An arginine stands out from the otherwise largely hydrophobic helical surface at this site on the target, a RiboL-PSP-HEPN domain-containing protein from Rhizobium loti. An 88-residue minibinder was modelled against it and mutated, each design being compared with the best so far, termed the template. All structures and binding outcomes described here came from computation, and none was measured.

Target sequence: MEQDISLFILAAAKFEFFLVNRDIRFAHVTNVRGIRAVTGVNWSVIAVDVENRFPFASFDFAGRGILIFKETVPQYLTVAWGGALKWDSDNVPIDSWDRLLARSYAQLRNNVAHGNKHQMPAPFTYQRTLEFLPAGHALMDFVATQVFDEADWNTPIFN

Starting binder sequence: HRRRRRRRRFLYEMLDFFEKILPNFAELVDKYYPPGSKDYKAALNHLFPALYMLFYSIVKDSFGDDDEDEIDEALDLFKEEFYKLLRR

Structure prediction before any mutation:
């Protein structure tokens, strides 16, 4: 279980690092103490390249093993009545590559960083998180290998 | 203060998560290179930029532009914990 999460985080790190190293357009860059630092992936720019090669409207999400990202509305940490924190959803549909990458994938990745505590309420249980991990690997592999033609993005160790 | 204290707590819980998985990444590197070798050390040095960027990205997604000083502190703490692995 925690090994599966560690492997997913390592894959996500490799994937996102590959994207920003491939093209600086794929990076959010900010000034940090006078240095231009990469602070993350610009998913809306990535999504354009994905859409151009694989239009969202006709894509076989089930055949690629990533349907769960299209069908599942992402959760966000919110403040409930009385001030308690809870996981909730804005119910925004996943109808584009931009939303699938920036809302579904990126939010899964963020939630996995909290997932060690099994704090997601039903229906987004720990078992639900486990269902996302294989789809997350499939999505990363699809984007890297099919959109960007990089077969070696997830080698065991960086060469 | 309560909102700030809750956000600070979640930031450091996330830092704790990343610090706890660092040994797991070292074990993965150990499968391919003898510990203490130049190749082992080189592999860890290649891993660091990717993990640092991912941690930063998750933190920025979670906290946005708020609490930048606390985010910078957490990033420095993560960097120091990673360097402890390199000194092994």
């Amino acid at each position: 279980m925690e090994q599966d999460i560690s492997l997913f985080i390592l894959a996500a790190a490799k994937f996102e690092f590959f994207l920003v190293n491939r093209d600086i357009r794929f990076a959010h860059v900010t000034n940090v103490r006078g240095i231009r630092a990469v602070t993350g992936v610009n998913w809306s720019v990535i999504a354009v390249d994905v859409e151009n090669r694989f239009p969202f409207a006709s894509f076989d999400f089930a055949g690629r093993g990533i349907l769960i990202f299209k069908e599942t509305v992402p959760q966000y940490l919110t403040v409930a009545w009385g001030g308690a924190l809870k996981w909730d959803s804005d119910n925004v549909p996943i109808d584009s590559w931009d939303r699938l990458l920036a809302r579904s994938y990126a939010q899964l990745r963020n939630n996995v960083a909290h997932g060690n505590k099994h704090q997601m309420p039903a229906p987004f249980t720990y078992q639900r998180t486990l269902e996302f991990l294989p789809a997350g690997h499939a999505l990363m592999d699809f984007v890297a290998t099919q959109v960007f033609d990089e077969a070696d993005w997830n080698t065991p160790i960086f060469n | 203060h309560r909102r700030r204290r809750r956000r600070r707590r979640f930031l450091y819980e996330m830092l704790d998560f990343f610090e706890k998985i660092l040994p797991n990444f070292a074990e993965l590197v150990d499968k391919y290179y003898p510990p203490g070798s130049k190749d082992y050390k080189a592999a860890l040095n290649h891993l660091f930029p990717a993990l640092y960027m991912l941690f930063y990205s998750i933190v920025k997604d979670s906290f946005g532009d708020d609490d930048e000083d606390e985010i910078d502190e957490a990033l420095d703490l993560f960097k120091e914990e990673f360097y402890k692995l390199l000194r092994r």

The binder's first helix lay across target I5, I9, L10 and A113 and reached a strand at L85. Its second helix covered target A13 and F17 and met the arginine, R109, through S57 and D61, while its third formed salt bridges with target R33. Mutations below always refer to the binder.

The first design combined R6E, A43N and D69E. R6 had hydrogen-bonded to the target's G83 backbone and touched its L85, A43 had grazed target I157, and D69 had no lasting contact. Computed binding was essentially unchanged. E6 kept only the L85 contact, while N43 gained a hydrogen bond to the target's F158 backbone, so loss and gain may have cancelled.

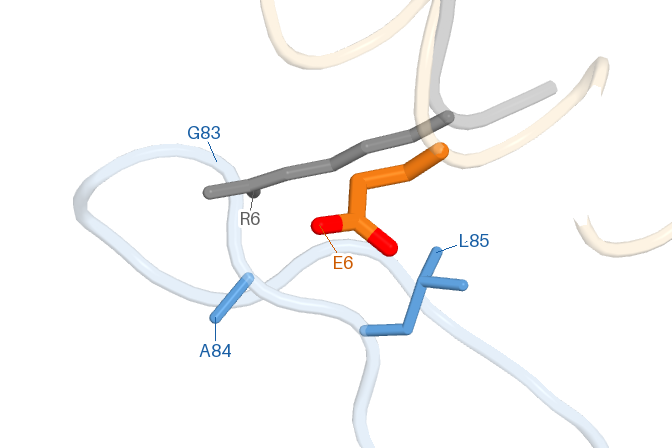
R6E near target G83, A84 and L85, with the old side chain gray, the new one orange and target residues blue. Only one of the repeated predictions is pictured each time, with dashes for its possible hydrogen bonds; a bond that most other predictions lack is treated as absent in the text.

F18M and L28E were then paired with D69E. F18 had rested on target A113 and L28 on target L7. Computed binding went up, and this design became the template. M18 reached target I9 as well as A113, E28 lay against target L10, and E69 stayed off the interface. Flexible methionine may have fitted the hydrophobic patch more closely, though no mutation could be credited individually.

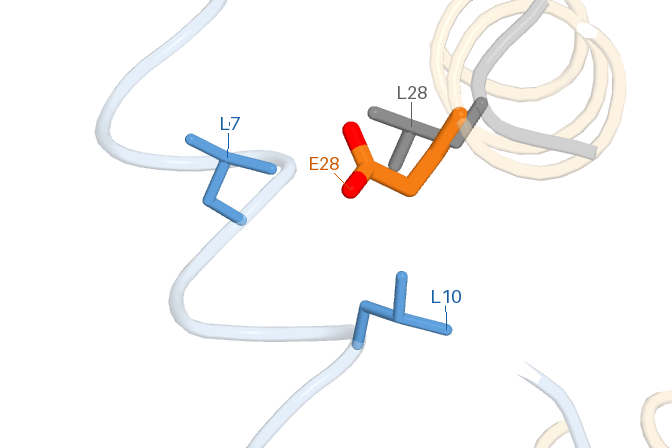
L28E with target L7 and L10.

V59L altered a second-helix residue that had no persistent contact with the target. It was predicted to be beneficial and was carried forward. L59 did not engage the target either, so the contacts offered no explanation; better packing within the binder was one possibility.

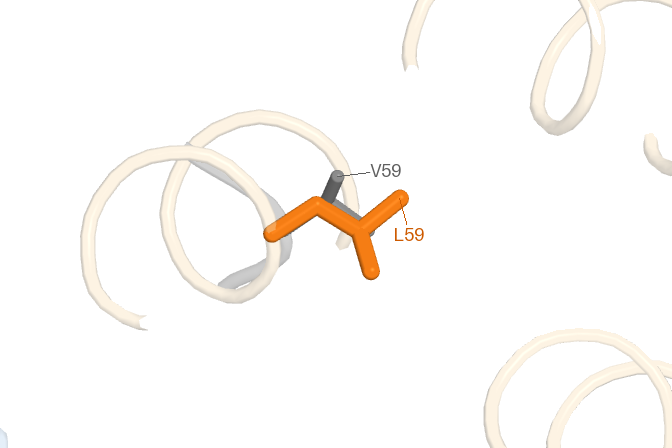
V59L, with no target residue close enough to draw.

A43N was next made alone, where the alanine now sat against target F158. Computed binding went down. N43 touched target I157 instead, and binder D72 lost its salt bridge to target R33. A larger, polar side chain may have been awkward beside this hydrophobic tail of the target.

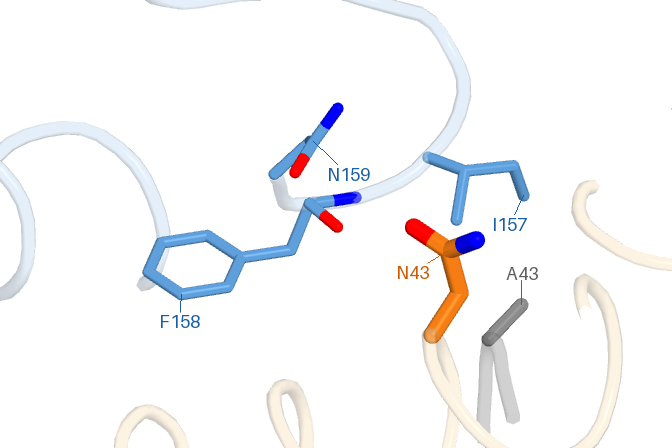
A43N beside target I157, F158 and N159.

Another design joined R6I, F25M and I58L. R6 had touched target G83, F25 had covered target S6, I9 and L10, and I58 had lain on target R109, N110 and A113. The combination was predicted to be strongly deleterious. I6 moved to target V79, M25 retained only L10, and L58 lost A113. All three new residues were hydrophobic, which suggested that shape mattered, although the responsible mutation was not isolated.

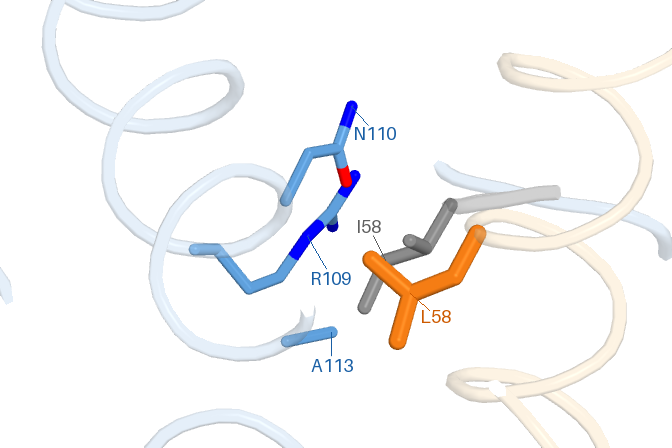
I58L with target R109, N110 and A113.

P49K, A50E and I58A followed. P49 and A50 had both contacted target F17, A50 also meeting target A13, and I58 had spanned R109, N110 and A113. The net effect was predicted to be neutral, and the template stood. K49 and E50 preserved the earlier contacts, and E50 added a salt bridge to target K14. A58 lost R109 and A113 but made a backbone hydrogen bond to target H114. The new polar interactions may have offset the lost packing.

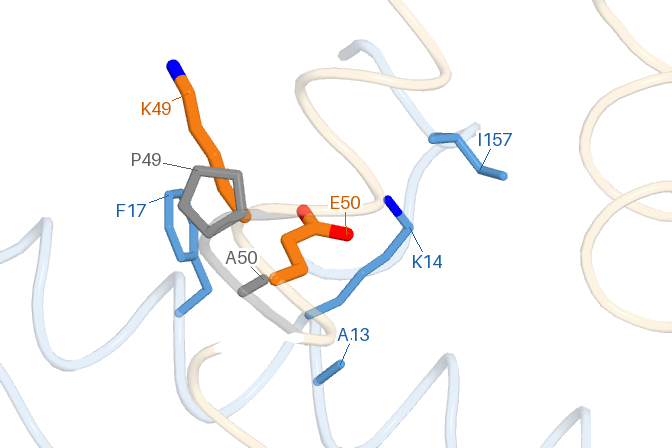
A50E and P49K with target A13, K14, F17 and I157.

A42W, L54H and F55M were introduced together. A42 had only brushed target F158, L54 had sat against target A12, A13 and R109, and F55 had touched target I9. Computed binding fell sharply. W42 leaned on F158, H54 kept the leucine's neighbours, and M55 lost steady contact. Burying a polar ring against the target's alanines was a plausible cost, as was the lost I9 contact.

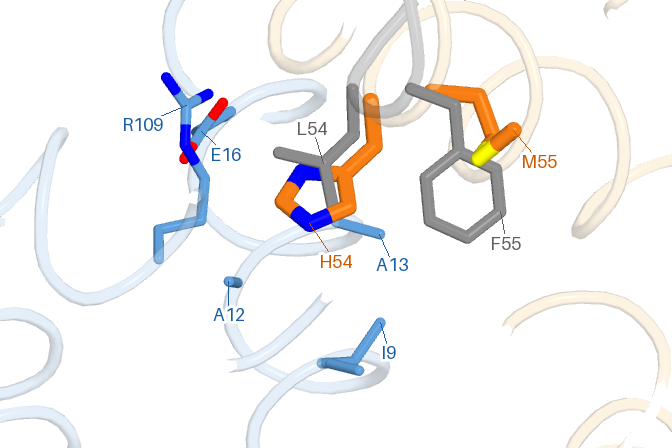
L54H and F55M with target I9, A12, A13, E16 and R109.

D65K reversed a charge in a binder loop that made no regular contact with the target. Computed binding hardly moved, and the mutation was not kept. K65 also remained clear of the target, consistent with a tolerant position, although the salt bridge from binder D72 to target R33 disappeared.

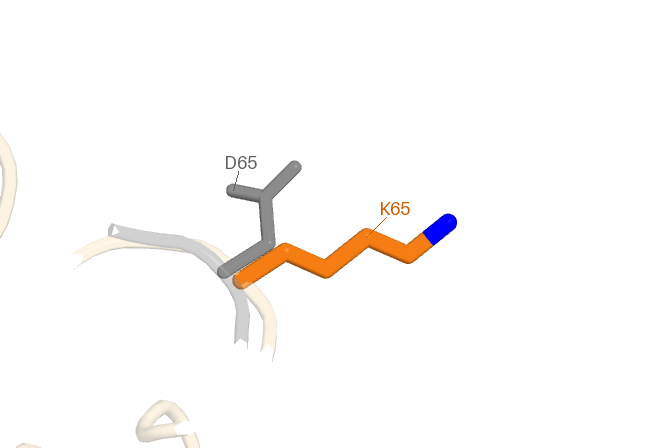
D65K, with no target residue near enough to be shown.

The next design carried F25S, A42I and M53A. F25 had covered target S6, I9 and L10, A42 had skimmed target F158, and M53 had reached across target E16, F17, V20, V38 and T39. A large drop in computed binding resulted. S25 scarcely reached L10, I42 had no steady partner, and A53 only grazed V38, T39 and G40. Shortening the large side chains probably left hydrophobic surface uncovered, though their separate effects were unknown.

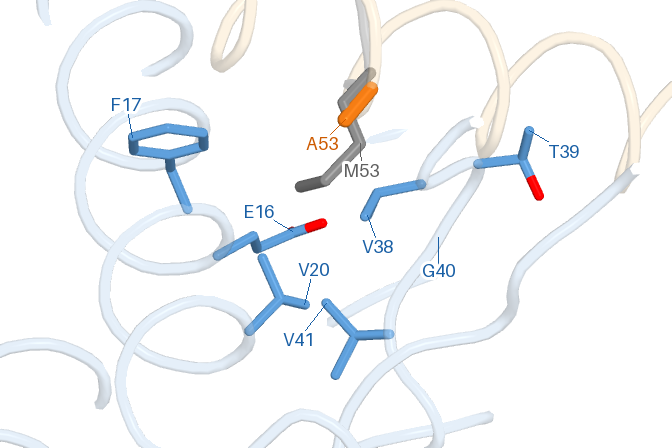
M53A with target E16, F17, V20, V38, T39 and G40.

R6T was combined with D39K and K60I. Of the old residues, only R6 had consistently touched the target, at G83. Computed binding rose, making this the new template. T6 nestled against target V79, G83 and L85 and hydrogen-bonded to the G83 backbone, and binder R3 gained contact with target W81. Threonine, offering both a methyl and a hydroxyl, seemed suited to this strand region, but K39 and I60, though off the interface, could have contributed indirectly.

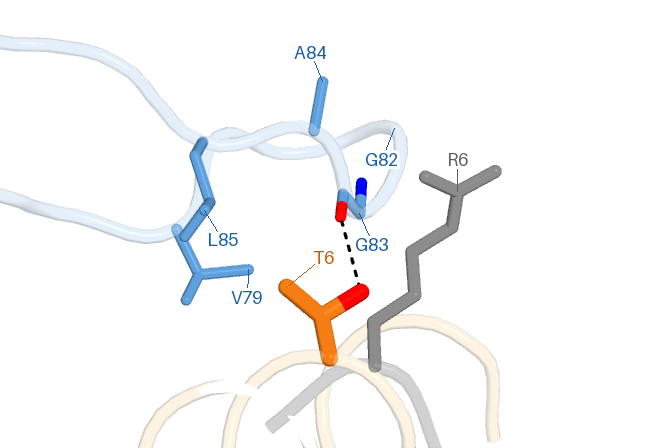
R6T with target V79, G82, G83, A84 and L85.

A43N was made on this template, in which A43 had no stable target contact. The prediction was strongly deleterious. N43 lay against target F158 and hydrogen-bonded to its backbone, but the binder's R3, F17 and M18 lost contact with target W81, G115 and I9, respectively. Accommodating the asparagine may have shifted the binder at the expense of its first helix.

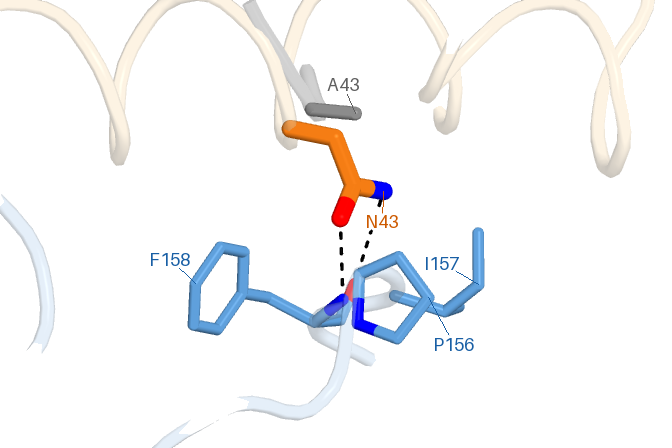
A43N near target P156, I157 and F158.

A42K, M53L and E73D came next. A42 and E73 had lacked steady partners, whereas M53 had contacted target E16, F17, V20 and V38. Together they were predicted to be neutral and were not adopted. K42 and D73 stayed off the interface, and L53 kept F17, V20 and V38 while losing E16. Leucine apparently preserved the hydrophobic part of the methionine's role.

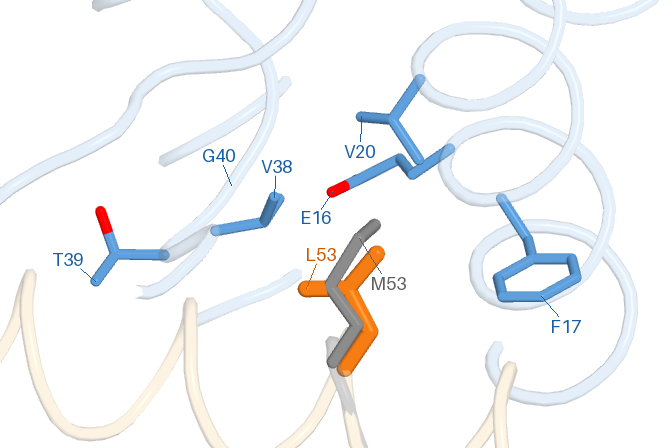
M53L with target E16, F17, V20, V38, T39 and G40.

I58A, this time alone, shortened the side chain lying on target R109, N110 and A113. Computed binding declined. A58 retained only N110, suggesting that isoleucine usefully covered A113 and the aliphatic part of R109. The earlier neutral result with I58A may therefore have reflected compensation by P49K and A50E, although the template had also changed.

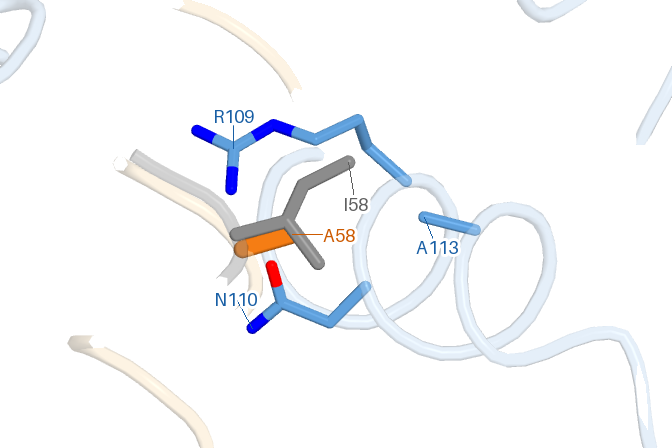
I58A with target R109, N110 and A113.

A further design grouped A43N, Y56F and E73D. Y56 had rested on target V32 and T39, while A43 and E73 had no persistent contacts. Computed binding went down steeply. F56 kept both partners, D73 formed a salt bridge with target R33, and N43 hydrogen-bonded to the target's F158 backbone. First-helix contacts with target W81 and G115 again vanished, as with A43N alone, making that mutation the likeliest cause.

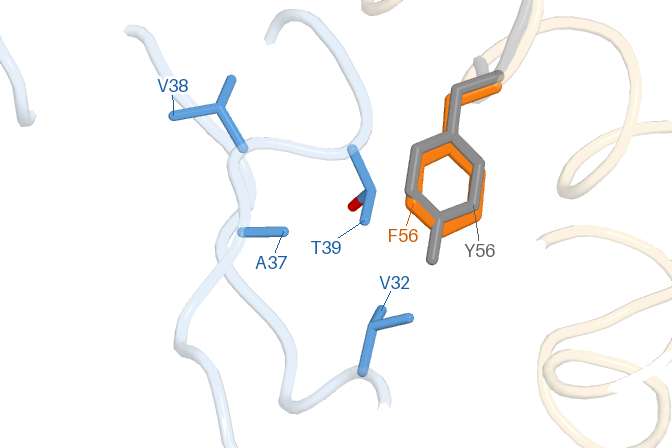
Y56F with target V32, A37, V38 and T39.

A43N and Y56F were also combined with M53L, replacing the contact-free alanine, the tyrosine on target V32 and T39, and the methionine on target E16, F17, V20 and V38. This was predicted to be highly deleterious. N43 only skimmed target I157 and F158, L53 lost E16, and F56 lost V32. A43N could have accounted for the drop, so the effect of Y56F remained unresolved.

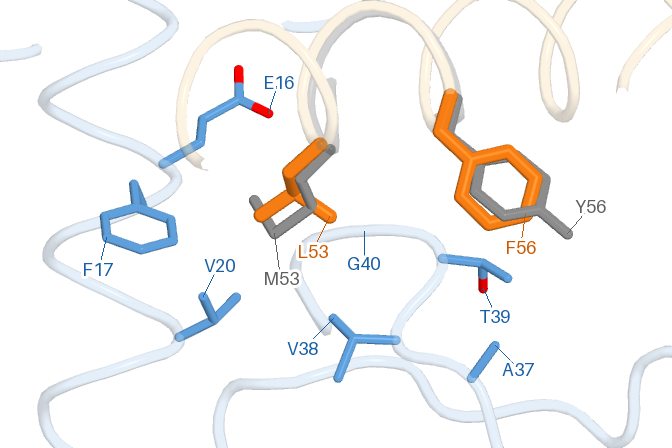
M53L and Y56F with target E16, F17, V20, A37, V38, T39 and G40.

The best design overall was the template carrying R6T, F18M, L28E, D39K, V59L, K60I and D69E. Its predicted binding far exceeded that of the starting binder, and its interface was modelled with confidence.

Final binder sequence: HRRRRTRRRFLYEMLDFMEKILPNFAEEVDKYYPPGSKKYKAALNHLFPALYMLFYSILIDSFGDDDEEEIDEALDLFKEEFYKLLRR

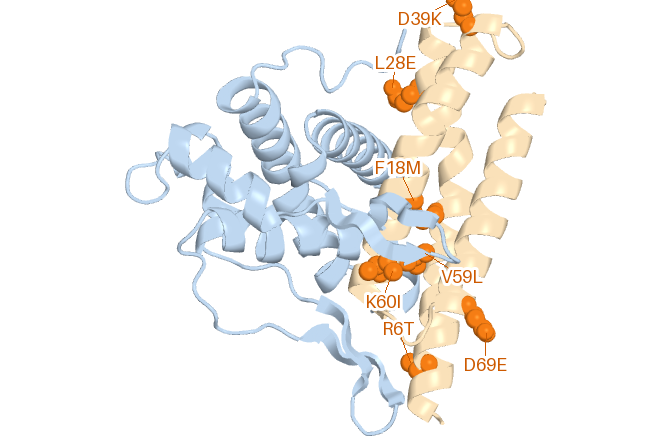
The final complex, with the target pale blue, the binder pale orange and side chains differing from the start as orange spheres.

Taken together, the predictions favored well-fitted hydrophobic side chains along the binder's first two helices: M18 on target I9 and A113, F25 on I9 and L10, methionine or possibly leucine at 53 against F17, V20 and V38, L54 on A12 and A13, and I58 across R109, N110 and A113. Of these, only I58 was tested alone. Binder F10, M14 and F17 covered the target around A113 and H114 but were never varied. The best model also had a small, hydrogen-bonding threonine at binder position 6 beside target G83, binder S57 and D61 pairing with target R109, and binder D72 bridging to target R33. Away from the interface, leucine was preferred to valine at binder position 59.

The predictions disfavored shortening I58 and, on evidence from combined mutations, shrinking F25 or M53 or placing histidine at 54. They also favored keeping alanine at binder position 43, since asparagine never featured in an improved design, even when it gained a hydrogen bond to the target's backbone.